An arginine on a helix of ribonuclease VapC, the target, met both an aspartate and a phenylalanine of the starting design, a 91-residue minibinder. Beyond it the site ran across small, uncharged residues to a pair of glutamates.

Target sequence: MIVDTSFVLDVIDGVEAAAEKEQALESDGVPLVIPSMTLLELYIGVGKVAQTQAERRRAEGVLASYPVADLTPSVARRAGRLLGEQMADGPDGDGPGIGKGDAAIAATALERDEPVLAADRHYEQIPGVTVETYR

Starting binder: EEISEEEEEEEEEVEELEDEIFDLMMEILKVINEKRAKGINPKLLFPIKQGIRTILDLEADPEGKSFFKNPENLKILKEFLKALLKFIKSL

Modelled complex:
Amino acid sequence: MIVDTSFVLDVIDGVEAAAEKEQALESDGVPLVIPSMTLLELYIGVGKVAQTQAERRRAEGVLASYPVADLTPSVARRAGRLLGEQMADGPDGDGPGIGKGDAAIAATALERDEPVLAADRHYEQIPGVTVETYR
Amino acid sequence: EEISEEEEEEEEEVEELEDEIFDLMMEILKVINEKRAKGINPKLLFPIKQGIRTILDLEADPEGKSFFKNPENLKILKEFLKALLKFIKSL
């Protein structure tokens, strides 16, 4: 199971639906894995919001509790291709409905043949990506 | 300034203990992930992960400040985490 940025932020923020979903998946033996490119985005959020070292360490503890999927050259090429192809087909100046982080998450999920755990289903715009929601 | 020097020494001791405790907690989480990948029962490992997150929550809570700024409490917590890490590594 590939977790996206929204799920991890909801765990950090103590959202009950995220905590319950995590507990259910962990109890069923389903690994929860963070794509490494998404880790950069999560640490940007930590830097913006945490006011104290203790607050920062609290967030980092949640992040460290997940194994990380590397942004390999293969994942990076796939993510870049997915995003570039959508930009070529999309409206001028608006770009696609997904960002670099979403493309990296989707590419990781596709290479691993695993669903994405997310707050919404926007990743389903990418062919072959399965989404599991938690709220 | 002698009072200030004693306060600085205690603050440095607390800071060092807090850093050591944080490093121990991060190592515990790392070893949990490794053991999980090797097939150790998730029903055993996930509650320990949640316990680590709870300690970090309490450290960030303003009401926990006096407890987690006491060097004697931190020394006890450090020894507990060292023992917990040893236990997890043995699985």

None of these binders was made or assayed, and all structures and outcomes were computed. Each mutant carried binder mutations added to the best design so far, called the reference.

The Glu18→Asp/Arg36→Gly/Arg53→Gln mutant was predicted to bind far less tightly than the starting reference. Gly36 gave up the salt bridge to target Glu26, while Gln53 exchanged a bridge to target Glu22 and hydrogen bonds to Ser65 and Tyr66 for backbone bonds elsewhere. The binder shifted, plausibly because two charged anchors had gone.

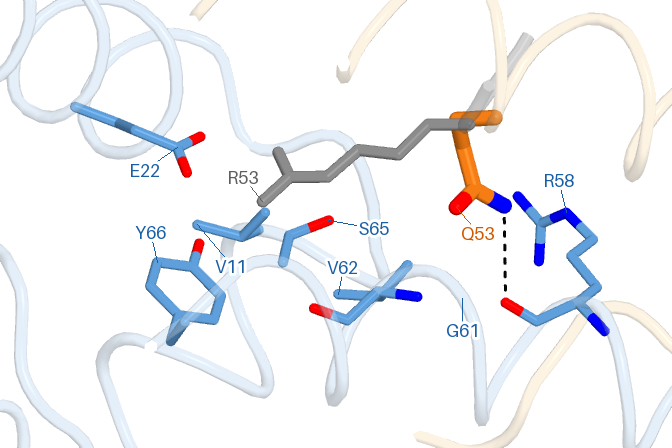
Arg53→Gln (old side chain gray, new orange), with target residues including Glu22, Arg58 and Val62 in blue. In every panel, a dashed line is a polar contact in that particular model; the discussion ignores those that don't recur across predictions.

In the model, Asp19→Phe/Arg53→Glu/Asp57→Asn seemed highly unfavorable to binding. The binder could not be placed reliably. The original residues had formed salt bridges with target Arg57, Glu22 and Arg58, respectively, and the new glutamate may have repelled Glu22.

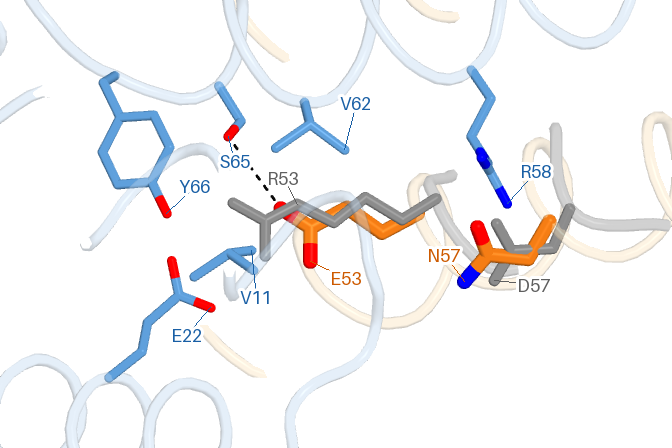
Arg53→Glu/Asp57→Asn with target Glu22, Arg58 and Tyr66.

The Asn33→Ile/Arg53→Lys/Asp57→Glu mutant probably bound less strongly, as modelled. Ile33 lay against target Ser65, Tyr66 and Pro67. Lys53 kept the bridge to target Glu22 but lacked arginine's hydrogen bonds to Ser65 and Tyr66, and Glu57 no longer paired with target Arg58. Conserving charge had not conserved the polar contacts.

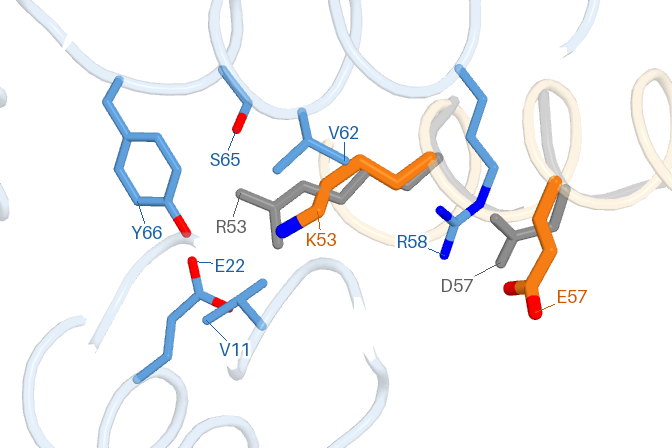
Arg53→Lys/Asp57→Glu with target Glu22, Arg58 and Val62.

Arg36→Lys/Lys49→Arg/Glu59→Lys was expected to bind about as well as the reference, which was retained. Lys36 and Arg49 both still paired with target Glu26, and Arg49 also reached Glu22, while binder Leu29 and Phe46 lost some packing. Either basic side chain apparently suited this acidic patch.

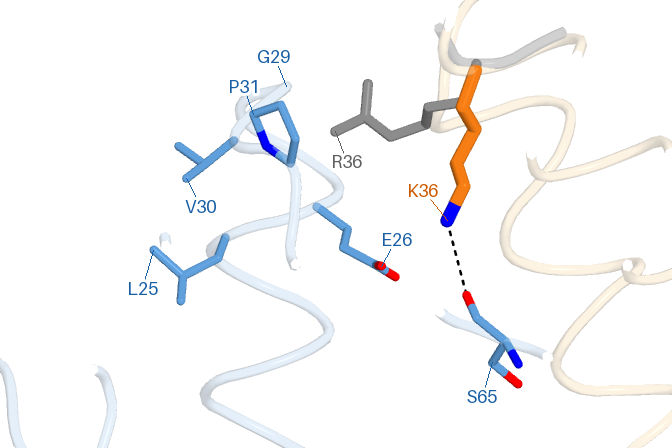
Arg36→Lys with target Glu26, Gly29 and Ser65.

Glu18→Gln/Phe22→Leu/Glu59→Asp appeared very detrimental to predicted binding. Leu22 still touched target Arg57, whose salt bridge passed from binder Asp19 to Asp59. An aromatic ring may support arginine's flat guanidinium group better than leucine does, although that mutation was not examined alone.

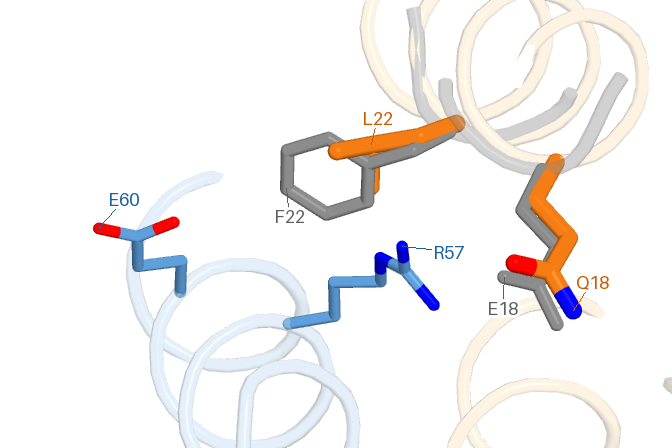
Phe22→Leu/Glu18→Gln with target Arg57 and Glu60.

The Glu2→Ile/Asn33→Ile/Asp57→Ala mutant was computed to bind more strongly and became the reference. Ile33 traded a hydrogen bond to the backbone of target Ala64 for packing against Ser65, Tyr66 and Pro67. Ala57 touched target Arg58 without the former salt bridge, binder Lys49 gained a bridge to target Glu22, and Ile2 made no lasting contact. The nonpolar packing plausibly helped, though Ile33 had not sufficed alongside Lys53 and Glu57.

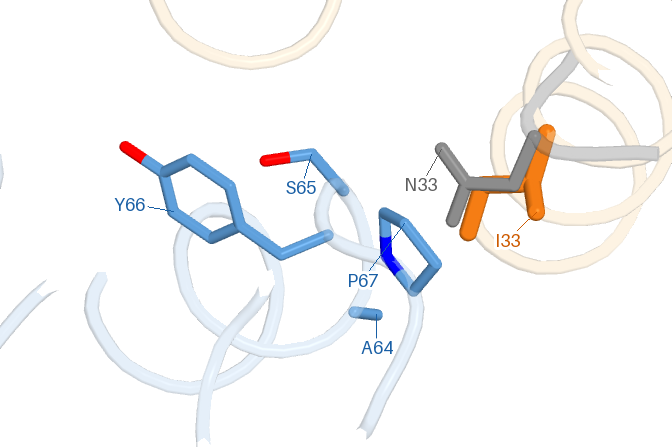
Asn33→Ile with target Ala64, Ser65, Tyr66 and Pro67.

Glu18→Asp/Ile33→Val/Pro42→Leu was predicted to bind much less tightly than this new reference. Val33 kept isoleucine's partners, Asp18 remained peripheral and Leu42 found no steady partner. Binder Arg36 lost its hydrogen bond to the backbone of target Gly29, but such modest changes did not explain so large a decline.

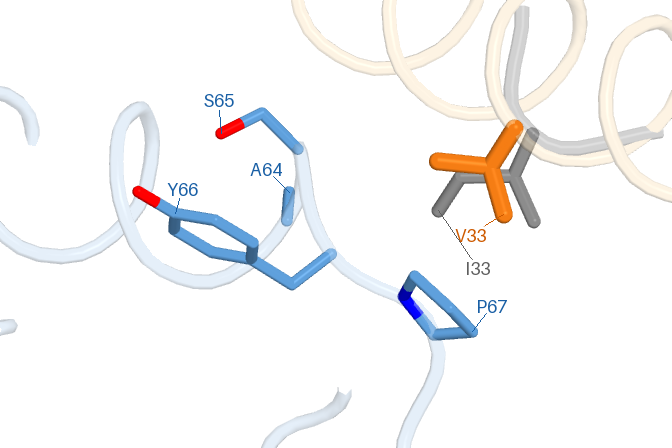
Ile33→Val with target Ser65, Tyr66 and Pro67.

Placed in the reference, Ile33→Leu/Leu56→Ile/Ala60→Ile seemed unfavorable to modelled binding. Leu33 missed target Pro67, Ile56 kept the same neighbors, and Ile60 added target Glu55. Side-chain shape may have mattered more here than added hydrophobic bulk.

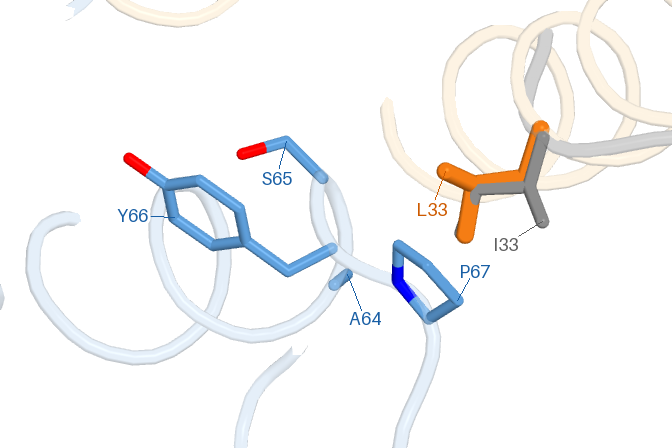
Ile33→Leu with target Ser65, Tyr66 and Pro67.

The Met26→Ser/Ile33→Val/Leu56→His mutant probably bound far more weakly, according to the prediction. Ser26 lost methionine's light contact with target Gly61 and Ala64, and Val33 missed target Tyr66. His56 set a polar ring against target Arg57 and Arg58, whose aliphatic stems may prefer leucine.

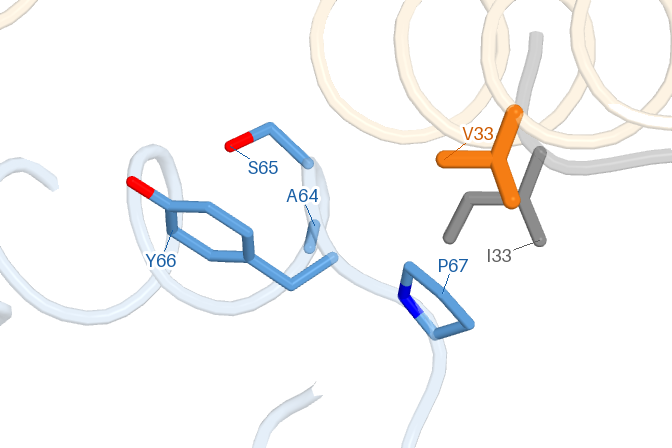
Ile33→Val with target Ala64 through Pro67.

Phe22→Ala/Ile33→Leu/Phe46→Arg was expected to bind much less tightly. Ala22 scarcely reached target Arg57, and Leu33 again missed target Pro67. Arg46 gained a salt bridge to target Glu26 but left Glu22. The new ion pair apparently could not offset the lost packing.

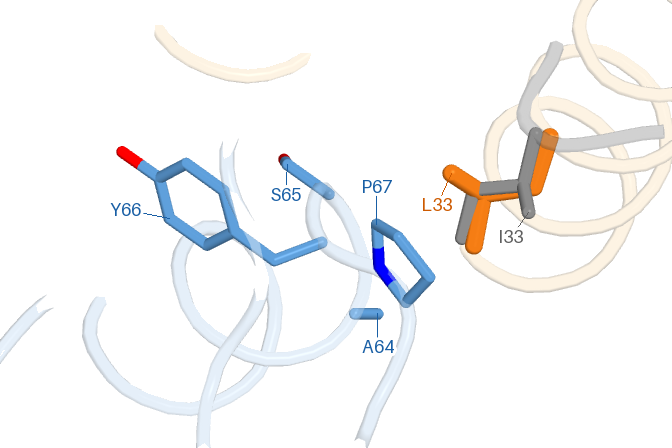
Ile33→Leu with target Ala64 through Pro67.

The calculations suggested that Phe22→Asn/Arg36→Phe/Pro42→Ile was strongly unfavorable to binding. Phe36 lost arginine's bonds to target Glu26 and Gly29, and Ile42 settled against both, perhaps a poor neighbor for a carboxylate. Asn22 still met target Arg57, but without an aromatic face.

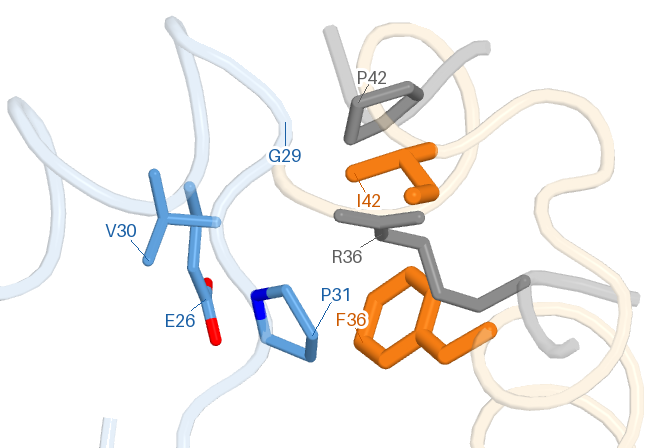
Arg36→Phe/Pro42→Ile with target Glu26 and Gly29.

As modelled, Asp19→Gln/Lys49→Asn/Ala60→Arg probably bound less strongly. Gln19 surrendered the salt bridge to target Arg57, and Asn49 those to target Glu22 and Glu26. Arg60 brought positive charge close to target Arg58, so all three mutations plausibly worsened the charge match.

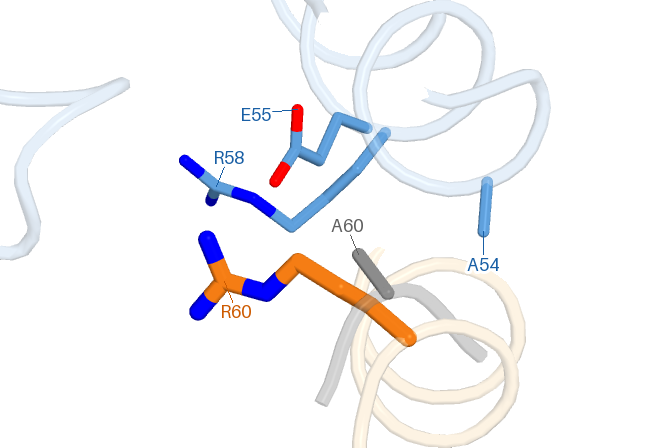
Ala60→Arg with target Ala54, Glu55 and Arg58.

The Phe22→Trp/Lys43→Val/Leu56→Thr mutant was predicted to bind less tightly than the reference. Trp22 kept contact with target Arg57 and extended to Glu60. However, Val43 only grazed target Ser27, as did Thr56 the two target arginines, suggesting that the shorter side chains left gaps.

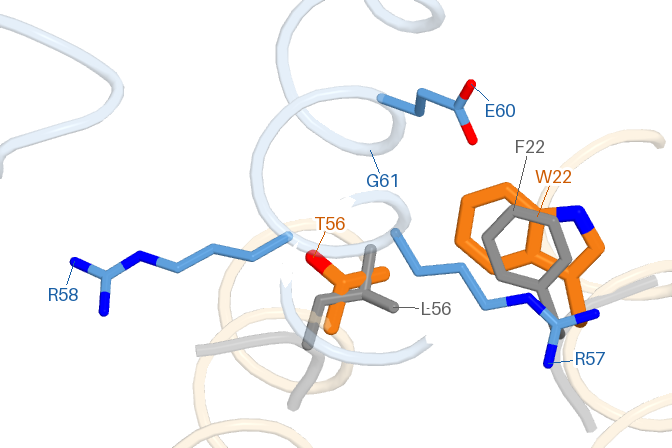
Leu56→Thr/Phe22→Trp with target Arg57, Arg58, Glu60 and Gly61.

Arg36→Gln/Glu63→Lys/Ala83→Lys seemed favorable to computed binding, and all three mutations passed into the reference. Gln36 held target Glu26 by a hydrogen bond in place of a salt bridge, and binder Pro42 came to rest on target Gly29. Binder Lys49 regained a bond to the backbone of target Ser65 while releasing Glu22. Neither new lysine touched the target steadily, so the contacts left the source of the gain uncertain.

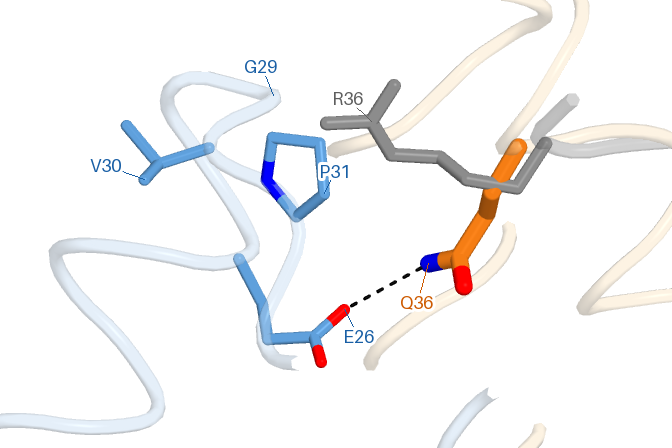
Arg36→Gln with target Glu26 and Gly29.

Met26→Ile/Gln36→Ser/Gln50→Asp probably bound more weakly in the model. Ile26 stayed as marginal as methionine, whereas Ser36 lost the hydrogen bond to target Glu26, presumably for lack of reach. Asp50 also added negative charge near the target's acidic helix.

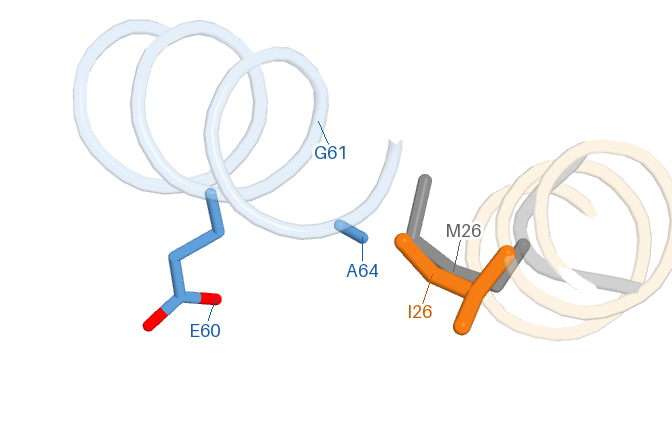
Met26→Ile with target Glu60, Gly61 and Ala64.

The Asp19→Glu/Pro42→Arg/Arg53→Tyr mutant was expected to bind far less tightly. No dependable arrangement of the complex emerged, leaving its contacts unknown. One likely factor was that tyrosine could not reproduce the salt bridge from binder Arg53 to target Glu22.

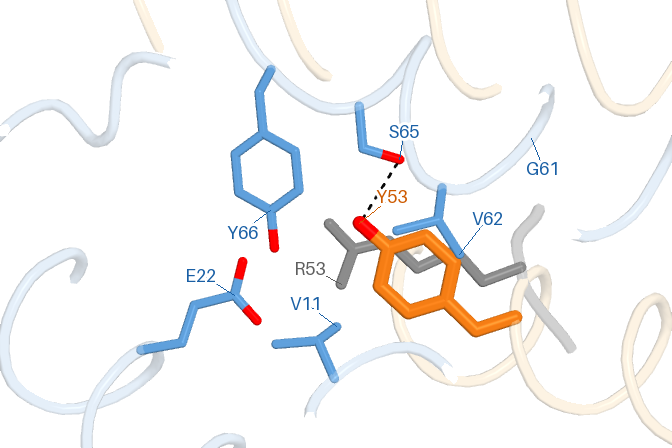
Arg53→Tyr with target Glu22, Val62, Ser65 and Tyr66.

Glu18→Leu/Phe22→Ser/Ala60→Gly appeared to weaken predicted binding greatly. Ser22 largely withdrew from target Arg57, and Gly60 from target Ala54 and Arg58. Binder Glu15 and Glu59 formed new salt bridges to target Arg57, which seemingly did not replace the missing ring and methyl group.

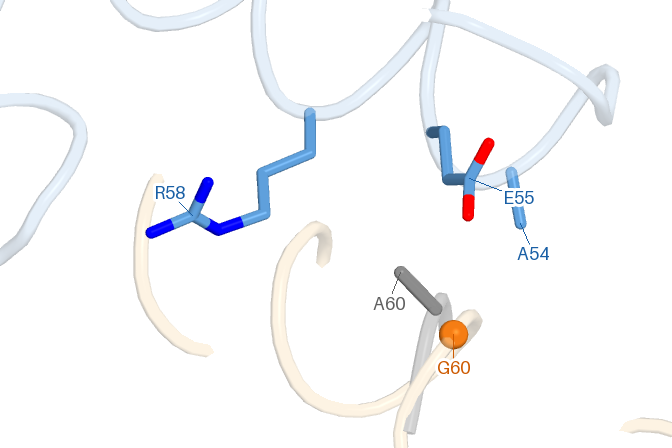
Ala60→Gly with target Ala54, Glu55 and Arg58.

Phe22→Lys/Phe46→Leu/Ala60→Leu was computed to bind much less strongly. Lys22 paired with target Glu60 but sat beside the like-charged Arg57, which lost its bridge to binder Asp19. Leu46 no longer covered target Glu22, and Leu60 left target Arg58 for Gln53 and Arg57. Repulsion and altered packing may both have contributed.

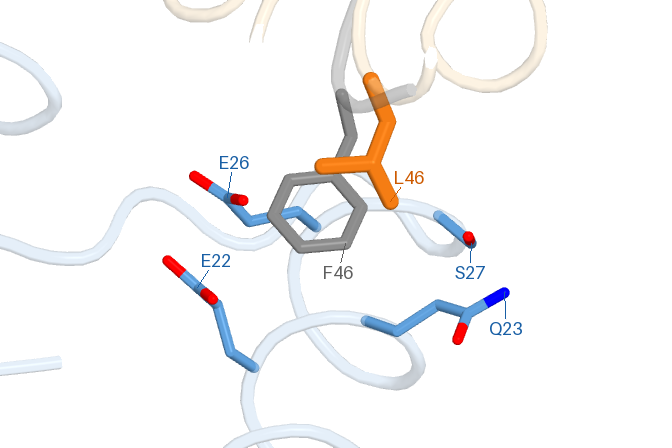
Phe46→Leu with target Glu22, Gln23 and Glu26.

The Met26→His/Lys43→Gln/Glu59→Ser mutant was predicted to bind far less tightly than the reference. His26 and Ser59 only brushed the target, like their predecessors, and Gln43 still met target Ser27. Binder Leu56 and Ala60 lost contact with target Arg57 and Arg58, respectively, but the mutated sites themselves offered no clear explanation.

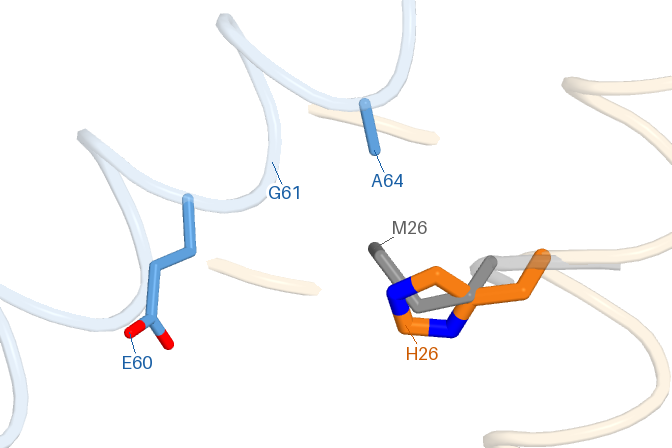
Met26→His with target Glu60, Gly61 and Ala64.

The best design overall therefore carried Glu2→Ile/Asn33→Ile/Arg36→Gln/Asp57→Ala/Glu63→Lys/Ala83→Lys. It was predicted to bind better than the starting design, and its interface was modelled with confidence.

Final binder: EIISEEEEEEEEEVEELEDEIFDLMMEILKVIIEKQAKGINPKLLFPIKQGIRTILALEADPKGKSFFKNPENLKILKEFLKKLLKFIKSL

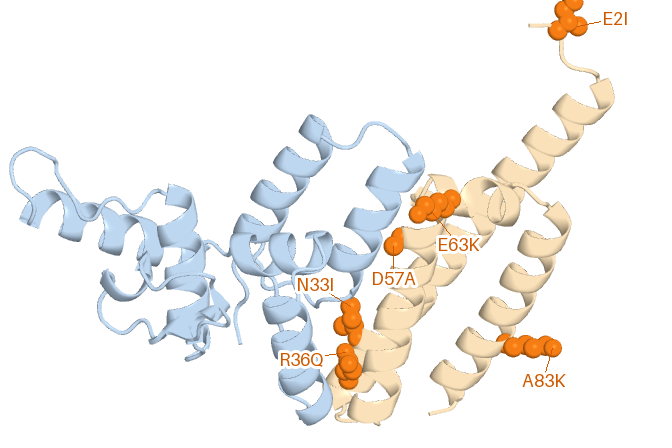
The final complex, with the target pale blue, the binder pale orange and side chains differing from the start as orange spheres.

Because mutations came in groups, the preferences of single positions remained inferences. Around target Glu22 and Glu26, the predictions favored binder Arg53, which combined a salt bridge with hydrogen bonds, together with a basic residue at 49, phenylalanine at 46, and a polar side chain at 36 long enough to reach Glu26. Along the target stretch from Gly61 to Pro67, they favored nonpolar packing by binder Leu29 and Ile33, with Met26 retained at the margin. At target Arg57 and Arg58, they favored the charge of binder Asp19, the ring of Phe22, the aliphatic Leu56 and small alanines at 57 and 60. They disfavored mutants that replaced binder Arg53, Phe22 or Ile33, removed polar partners of target Glu26, or crowded the target arginines with positive charge, and extra salt bridges did not appear to compensate for lost packing.